Designing an antibody Fv against hydroxysteroid dehydrogenase-like protein 2

The target, hydroxysteroid dehydrogenase-like protein 2 from Bacteroidota (possibly a single domain of it): MNVREFLMDLPSKISPEAIEGKESLFHFLISGEEGGNFTARIKDGKAEVIEGLEDEPKCVIKTSDSVFSKILSGKQNPQMAVFTGKLKISNLSEMMKFAKVLGLM

The starting Fv, made of VH and VL: VH: EVQLVESGAEVKKPGSSVKVSCKASGYTFDTYFDHWVRQAPGQGLEWMGGIATMFGITYYAQKFQGRVTITADESTSTAYMELSSLRSEDTAVYYCARLYITLEEVSFVWGQGTTVTVSS VL: QSALTQPASVSGSLGQSVTISCTGTSSDFGDYSALSWYQQHPGKAPNLMIYETNRSSGVSNRFSGSKSGNTASLTISGLQAEDEADYYCSSLTGNFNIVFGGGTKLTVL

Structure prediction before any mutation:
Amino acid sequence: MNVREFLMDLPSKISPEAIEGKESLFHFLISGEEGGNFTARIKDGKAEVIEGLEDEPKCVIKTSDSVFSKILSGKQNPQMAVFTGKLKISNLSEMMKFAKVLGLM
Amino acid sequence: EVQLVESGAEVKKPGSSVKVSCKASGYTFDTYFDHWVRQAPGQGLEWMGGIATMFGITYYAQKFQGRVTITADESTSTAYMELSSLRSEDTAVYYCARLYITLEEVSFVWGQGTTVTVSS
Amino acid sequence: QSALTQPASVSGSLGQSVTISCTGTSSDFGDYSALSWYQQHPGKAPNLMIYETNRSSGVSNRFSGSKSGNTASLTISGLQAEDEADYYCSSLTGNFNIVFGGGTKLTVL
Repeated sequence: MNVREFLMDLPSKISPEAIEGKESLFHFLISGEEGGNFTARIKDGKAEVIEGLEDEPKCVIKTSDSVFSKILSGKQNPQMAVFTGKLKISNLSEMMKFAKVLGLM
Repeated sequence: EVQLVESGAEVKKPGSSVKVSCKASGYTFDTYFDHWVRQAPGQGLEWMGGIATMFGITYYAQKFQGRVTITADESTSTAYMELSSLRSEDTAVYYCARLYITLEEVSFVWGQGTTVTVSS
Repeated sequence: QSALTQPASVSGSLGQSVTISCTGTSSDFGDYSALSWYQQHPGKAPNLMIYETNRSSGVSNRFSGSKSGNTASLTISGLQAEDEADYYCSSLTGNFNIVFGGGTKLTVL
């Protein structure tokens, strides 16, 4: 349920097969005391996550720590969060390619 | 800037169906939700249903379940609403409306409305 | 399913402020819901004014929205003649449905 912990541990949870041949870069802008700014890179069958915003993102994902935590725990439908504007995504088609991997379904 | 243009006014007999189209033009965003809202003469706004093709979701107000079908054709940027088994109380202006949600703002763009008159 | 309740009409003089109330259920104002306000002039489509607590692009800062408990309020300050219109509150509920209030006719005196 901790957003920072989930994102920083994400590379260890992704199977290389799920991202094989795929390349993308995401910025996560998570508001709230347990949030932060993160860069997730997917390249060469590997995922990396760092704190801070680096490089040019293909997709920016903006939400609160509470909303993201609820999505990760299954208490908030992510499609409904987009529908109500509580989860904002700059490039929905790019996000959809990686939704399961990023915990956004 | 996005514009929504609806199909023309229709006069229908009770028991028939009507299909209203809504074509989007101009700059668009990937994240949007199309809705249908009607307004009977002198009355308020009534939501009928909507579609979010990117999520594969179509949703209907309980009142219209079984009579309304909402579809979209992304290749032509056109949404459709079909209402069957028409009654005189279905006489209304039918609006399509598109909800856009971006990083910076939420906008809700409305078509000009389509007048449907149901009379014998 | 639930209807949002608005007064049928409100009035105010040029330059004054008015507040339009909107009351619903806990599901209309819940964690997954989004509350919004629309302006509609005669013969025209509605226009989004407020989404949650944010003014839509191009909307004057004379318009503000707030909510507390199961009641939302639209406040219009510095009333101008063009503010005379119908105003609707609406809730996007957690079941992907939209509920509208009955509308409020604003008369500018």

The site includes a largely nonpolar helical stretch bearing Met80, Val82, Phe83 and Thr84, followed by a loop from Gly85 to Asn91 and then Leu92. Val60 and Lys62 contribute from a strand, and Lys70 from a helix. Antibody residues always carry VH or VL here, and all others belong to the target. Numbering runs sequentially along each chain and follows no antibody scheme.

Every structure and outcome is a prediction, with no measured affinity behind it. Each candidate is made from and compared with the baseline, the best design so far.

1. Q: What does VH F33H + F55S do? A: It scores far below the starting design. VH Phe33 lies against Val82 and Phe83, while VH Phe55 covers Gln79, Val82, Leu92 and Met96. The candidate cannot be placed reliably, so its contacts are unknown. Polar side chains probably suit this greasy surface poorly, though neither substitution is tested alone.

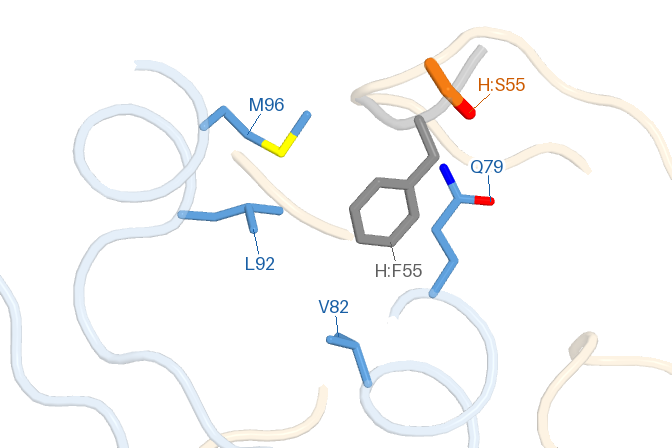
VH F55S laid onto the earlier pose, with the old side chain gray, the new one orange, and target Gln79, Val82, Leu92 and Met96 blue. Here and below, any dashes link polar atoms that lie close in one sampled model; some don't hold up in repeat predictions, and the text doesn't count them.

2. Q: How does VH Y59W + I101L fare? A: It underperforms badly in silico. VH Trp59 presses on Phe83, which the tyrosine only grazes, and VH Leu99 also meets that ring. VH 101 keeps Phe83 but trades Gly85 for Val82. The contacts do not explain the drop, but they show that extra packing need not improve a design.

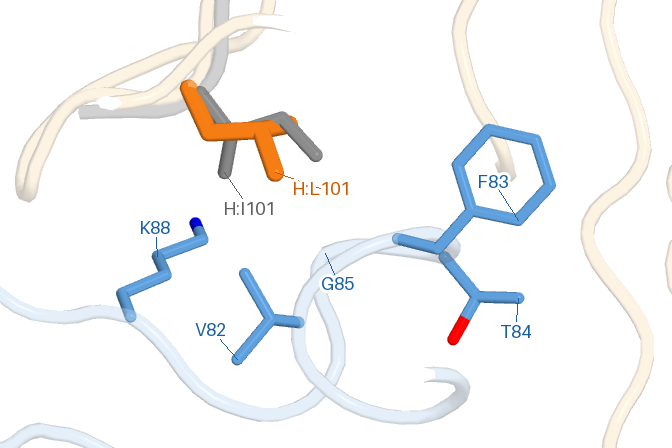
VH I101L beside target Val82, Phe83, Thr84, Gly85 and Lys88.

3. Q: What follows from VH L103W + VL S33H? A: Predicted binding is much weaker. In the baseline, VH Leu103 rests on Val60, Lys88 and Ser90, and the backbone of VL Ser33 hydrogen-bonds to Lys86. Both replacements are bulkier and may crowd these spots, but there is no trustworthy pose to confirm it.

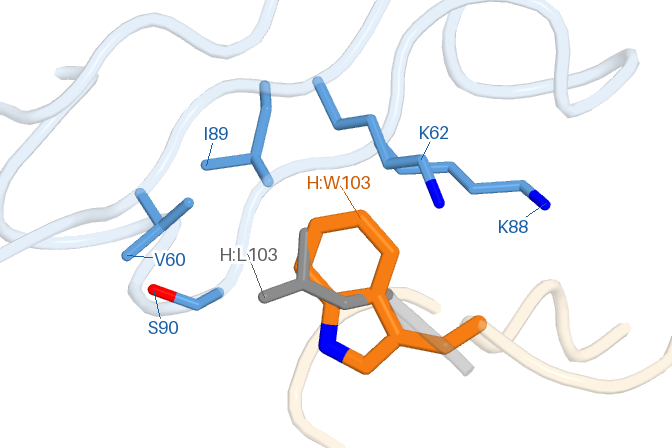
VH L103W with target Val60, Lys62, Lys88, Ile89 and Ser90.

4. Q: What about VH Y59D? A: It is predicted to be neutral, and the baseline stays. VH Tyr59 only brushes Phe83, and the aspartate makes no lasting contact. This CDR-H2 position seems peripheral enough to tolerate a charge.

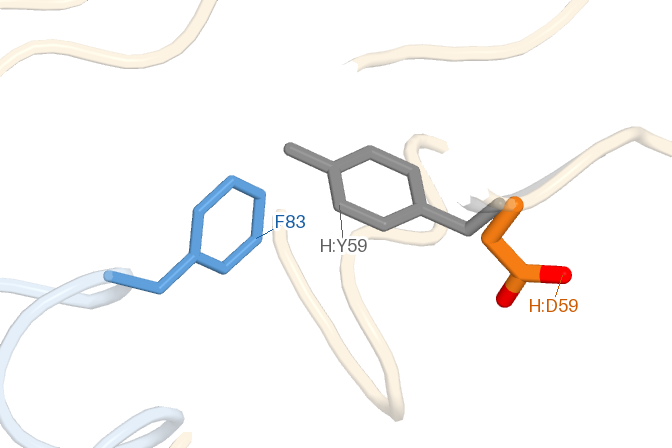
VH Y59D near target Phe83.

5. Q: What is the effect of VH T102Y? A: The candidate is far less likely to bind, by the model. VH Thr102 hardly reaches Lys88, yet with tyrosine no dependable pose emerges. So faint a contact cannot explain the loss; the large ring may disturb the shape of CDR-H3.

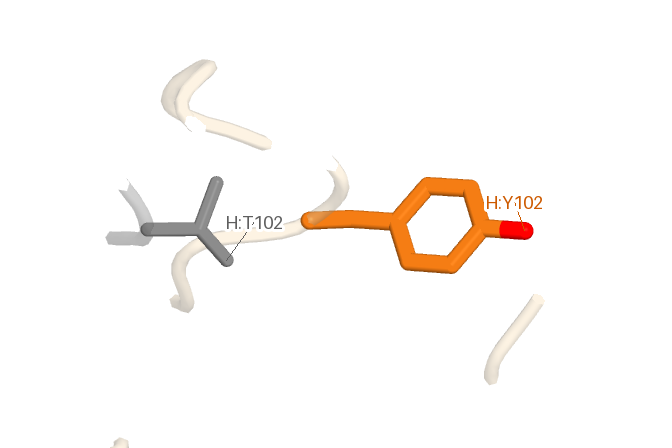
VH T102Y laid onto the earlier pose, with no target residue near enough to draw.

6. Q: How does VL Y32G + G94E compare? A: It scores above the starting design and becomes the baseline. VL Tyr32 hydrogen-bonds to the Lys75 backbone and leans on Gln76, whereas glycine merely skims Gln76, Met80, Thr84 and Lys86. VL 94 grazes Met80 before and after, and VH Met54 loses Ser93. These contacts leave the gain unexplained, although glycine may let CDR-L1 settle more comfortably.

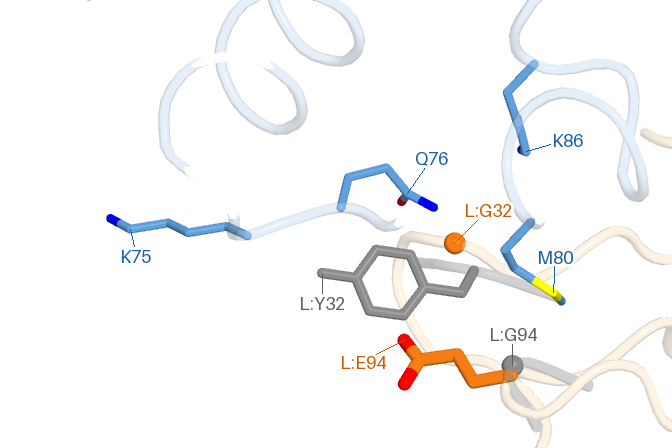
VL Y32G + G94E with target Lys75, Gln76, Met80 and Lys86.

7. Q: What happens with VH T31I + I101N? A: Predicted binding is stronger, and both substitutions carry forward. VH Ile31 nestles against Val82, Ile89 and Leu92, a hydrophobic patch that threonine scarcely reaches. VH 101 exchanges packing on Gly85 and Lys88 for a hydrogen bond to the Val82 backbone. Elsewhere VH Leu99 gains Phe83, while VH Phe55 loses Leu92 and VL Glu52 loses its salt bridge to Lys86. Both new side chains match their partners chemically, so either could be responsible.

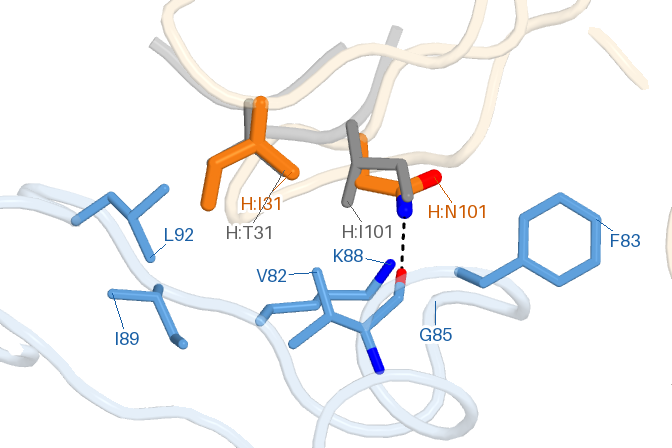
VH T31I + I101N with target Val82, Phe83, Gly85, Lys88, Ile89 and Leu92.

8. Q: Where does VH F33N + VL F96E land? A: Far below the baseline in predicted binding. VH Asn33 keeps Phe83 and hydrogen-bonds to the backbone of Val82 and Phe83, but no longer packs against Val82. VL Phe96 spans Gln79, Met80 and Phe83, of which glutamate keeps only Met80. The Fv shifts, gaining CDR-H2 contacts while losing others, including the VL Ser33 bond to Lys86. New hydrogen bonds apparently cannot make up for the lost aromatic cover.

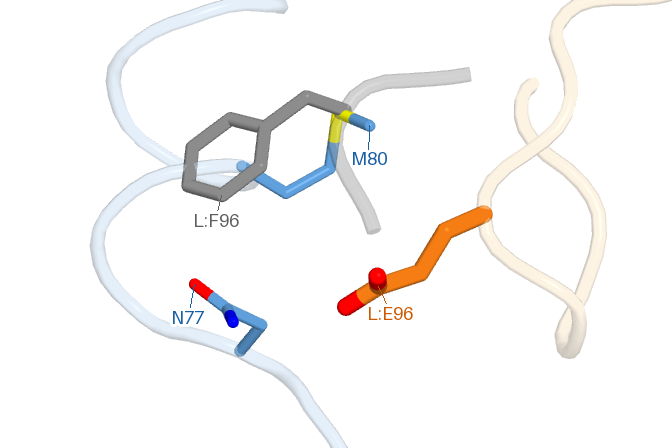
VL F96E near target Asn77 and Met80, with the old binder laid onto the new pose.

9. Q: What comes of VH F55L + VL L92Y? A: The pair is predicted to be deleterious. VH 55 moves from Gln79 and Val82 to Phe83, while VL 92 keeps Thr84 but swaps Phe83 for Met80. Despite some new contacts elsewhere, VH Phe33 leaves Val82, and VH His35 and VH Leu99 leave Phe83. The rearranged pocket probably fits the helix less well.

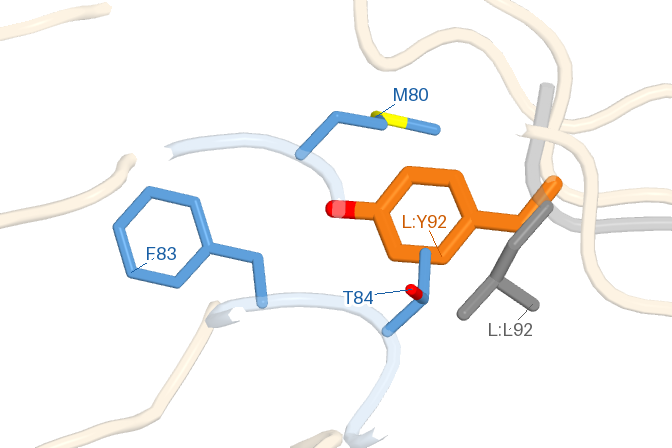
VL L92Y with target Met80, Phe83 and Thr84.

10. Q: What does VH N101L do? A: It underperforms the baseline in silico. The hydrogen bond to the Val82 backbone disappears, leucine only grazes Val82, Phe83 and Gly85, and VH Leu99 loses Phe83. Because this substitution comes alone, it is good evidence that the position is better served by a hydrogen-bonding amide than by a nonpolar group of similar size.

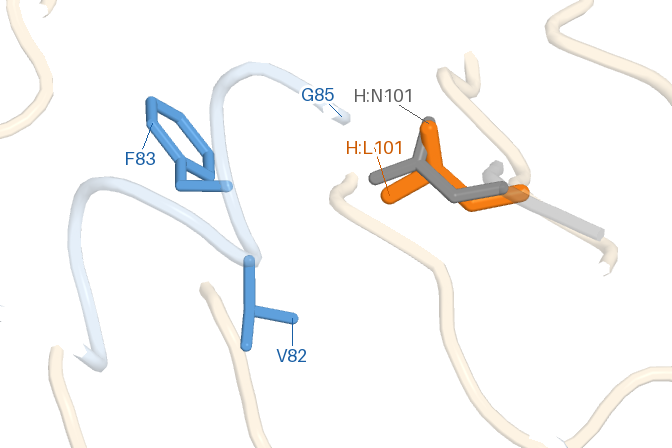
VH N101L beside target Val82, Phe83 and Gly85.

11. Q: And VH L99Q? A: It is predicted to be beneficial and joins the baseline. Leucine packs against Phe83, whereas glutamine hydrogen-bonds to that residue's backbone. VH Asn101 now bonds there too, VH Leu103 reaches Ile89, and the VL Asp31 backbone bonds to Lys86. A helix end often exposes carbonyl groups, which plausibly explains why amides suit this spot.

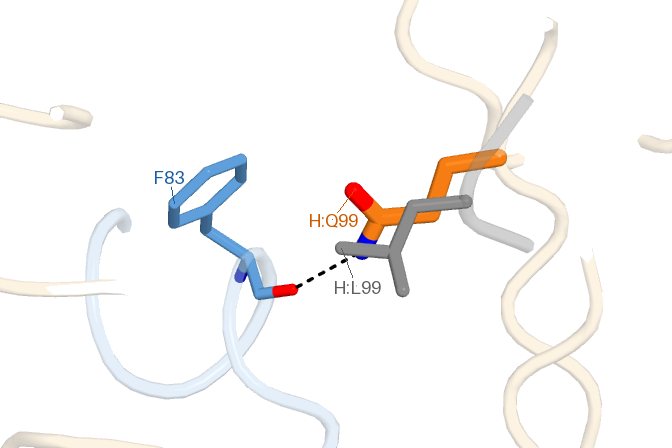
VH L99Q beside target Phe83.

12. Q: How does VH Q99L + VL G32Y turn out? A: This double reversion scores below the baseline. VL Tyr32 recovers Gln76 and its bond to the Lys75 backbone, and also meets Lys70. VH Leu99 packs against Phe83 again, but the hydrogen bonds from VH 99 and VH 101 to the Phe83 backbone vanish, and VH Leu103 loses Ile89. The tyrosine's contacts seem not to repay those losses.

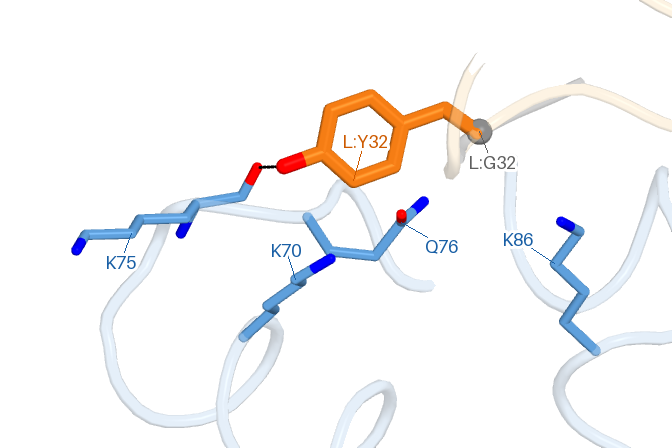
VL G32Y with target Lys70, Lys75, Gln76 and Lys86.

13. Q: What is the result of VL S33G + Y51R? A: Predicted binding is about the same, and neither is kept. VL 33 loses its bond to Lys86, and VL 51, a framework position, loses its bond to the Thr84 backbone. Among other adjustments, VL Ala34 forms a backbone-to-backbone bond with Thr84 and VL Asp31 packs against Lys86, so neighbours may be compensating.

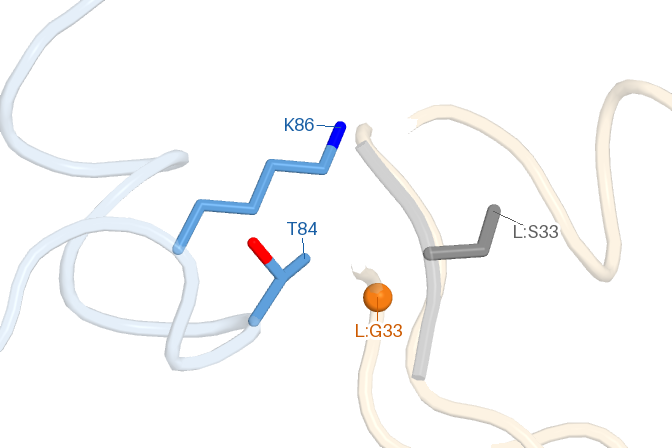
VL S33G near target Thr84 and Lys86, with the old binder laid onto the new pose.

14. Q: How does VH L103Y + VL E52D perform? A: By the model, it is less likely to bind. VH Tyr103 keeps Val60 and Ser90 but trades Lys88 and Ile89 for Lys62. VL Asp52 forms a salt bridge with Lys86, which the glutamate hardly touches, while VL Asp31 loses its bond to that lysine and VL Ala34 leaves Thr84. The new charge pair may be worth less than the fit it accompanies losing.

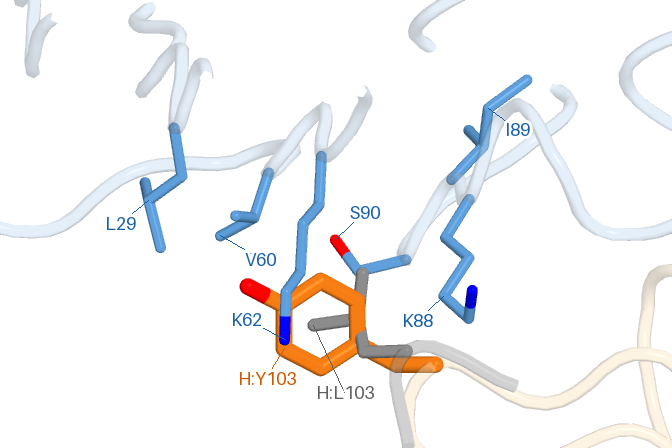
VH L103Y with target Val60, Lys62, Lys88, Ile89 and Ser90.

15. Q: What about VH I31L + T102D? A: It scores roughly level with the baseline, which stays. VH Leu31 holds Val82 and Leu92 but misses Ile89, and VH Asp102 brushes Lys88 as threonine does. Set beside candidate 5, this suggests that VH 102 accepts a small side chain more readily than a large ring.

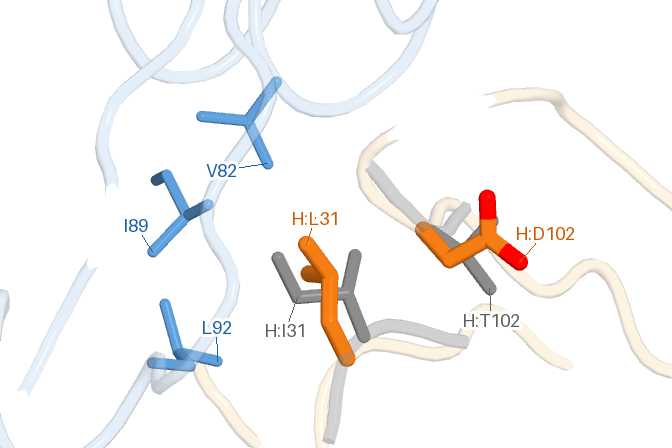
VH I31L + T102D with target Val82, Ile89 and Leu92.

16. Q: What happens with VL G30L + L92F? A: The pair is predicted to be neutral and is not adopted. VL 30 stays at the fringe of Lys86, and VL Phe92 lies against Phe83 and Thr84 just as leucine does. A ring seems acceptable at VL 92 when those contacts survive.

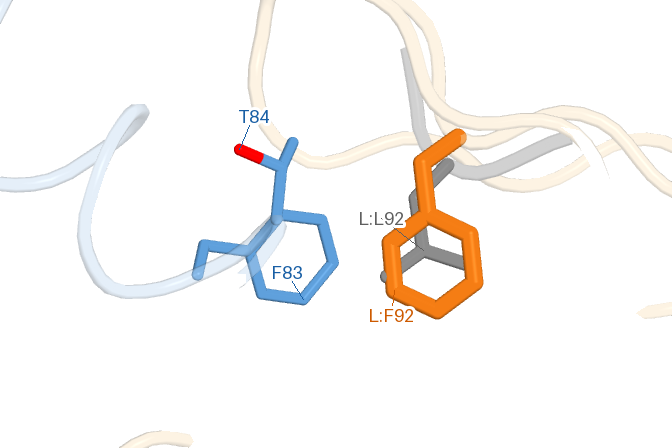
VL L92F beside target Phe83 and Thr84.

The best design overall is candidate 11, which carries VH T31I + L99Q + I101N and VL Y32G + G94E. Its predicted binding is far stronger than that of the starting design, and its interface is modelled with confidence.

Its sequence: VH: EVQLVESGAEVKKPGSSVKVSCKASGYTFDIYFDHWVRQAPGQGLEWMGGIATMFGITYYAQKFQGRVTITADESTSTAYMELSSLRSEDTAVYYCARQYNTLEEVSFVWGQGTTVTVSS VL: QSALTQPASVSGSLGQSVTISCTGTSSDFGDGSALSWYQQHPGKAPNLMIYETNRSSGVSNRFSGSKSGNTASLTISGLQAEDEADYYCSSLTENFNIVFGGGTKLTVL

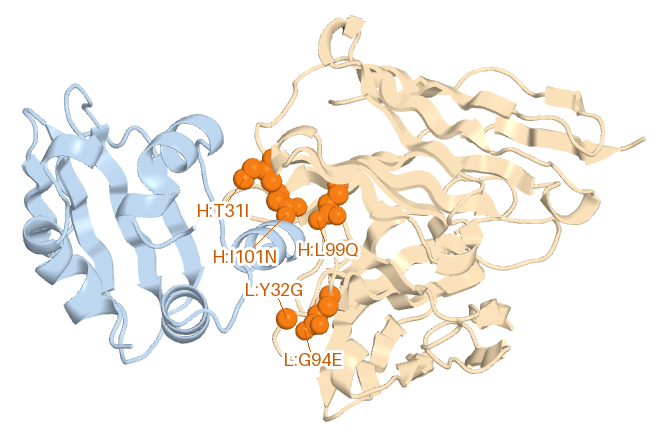
The whole final complex, with the target pale blue, the binder pale orange and the side chains that differ from the start as orange spheres.

What does this target want from a binder? The predictions favor a largely hydrophobic and aromatic cradle around the helix bearing Val82 and Phe83, built from VH Phe33, VH His35, VH Phe55, VL Phe96, VL Ile98 and leucine or phenylalanine at VL 92. On its flanks they favor aliphatic side chains: isoleucine or leucine at VH 31 against Val82 and Leu92, and leucine at VH 103 between Val60 and the loop. At the helix end they favor amides, with VH Gln99 and VH Asn101 hydrogen-bonding to backbone there. These last two preferences are the best supported, since single substitutions isolate them. In CDR-L1, the best design combines glycine at VL 32 with a salt bridge from VL Asp31 to Lys70.

The predictions disfavor leucine at VH 99 or VH 101 and tyrosine at VH 102. On the evidence of paired substitutions only, they also argue against polar replacements for the cradle's phenylalanines and against large rings at VH 103.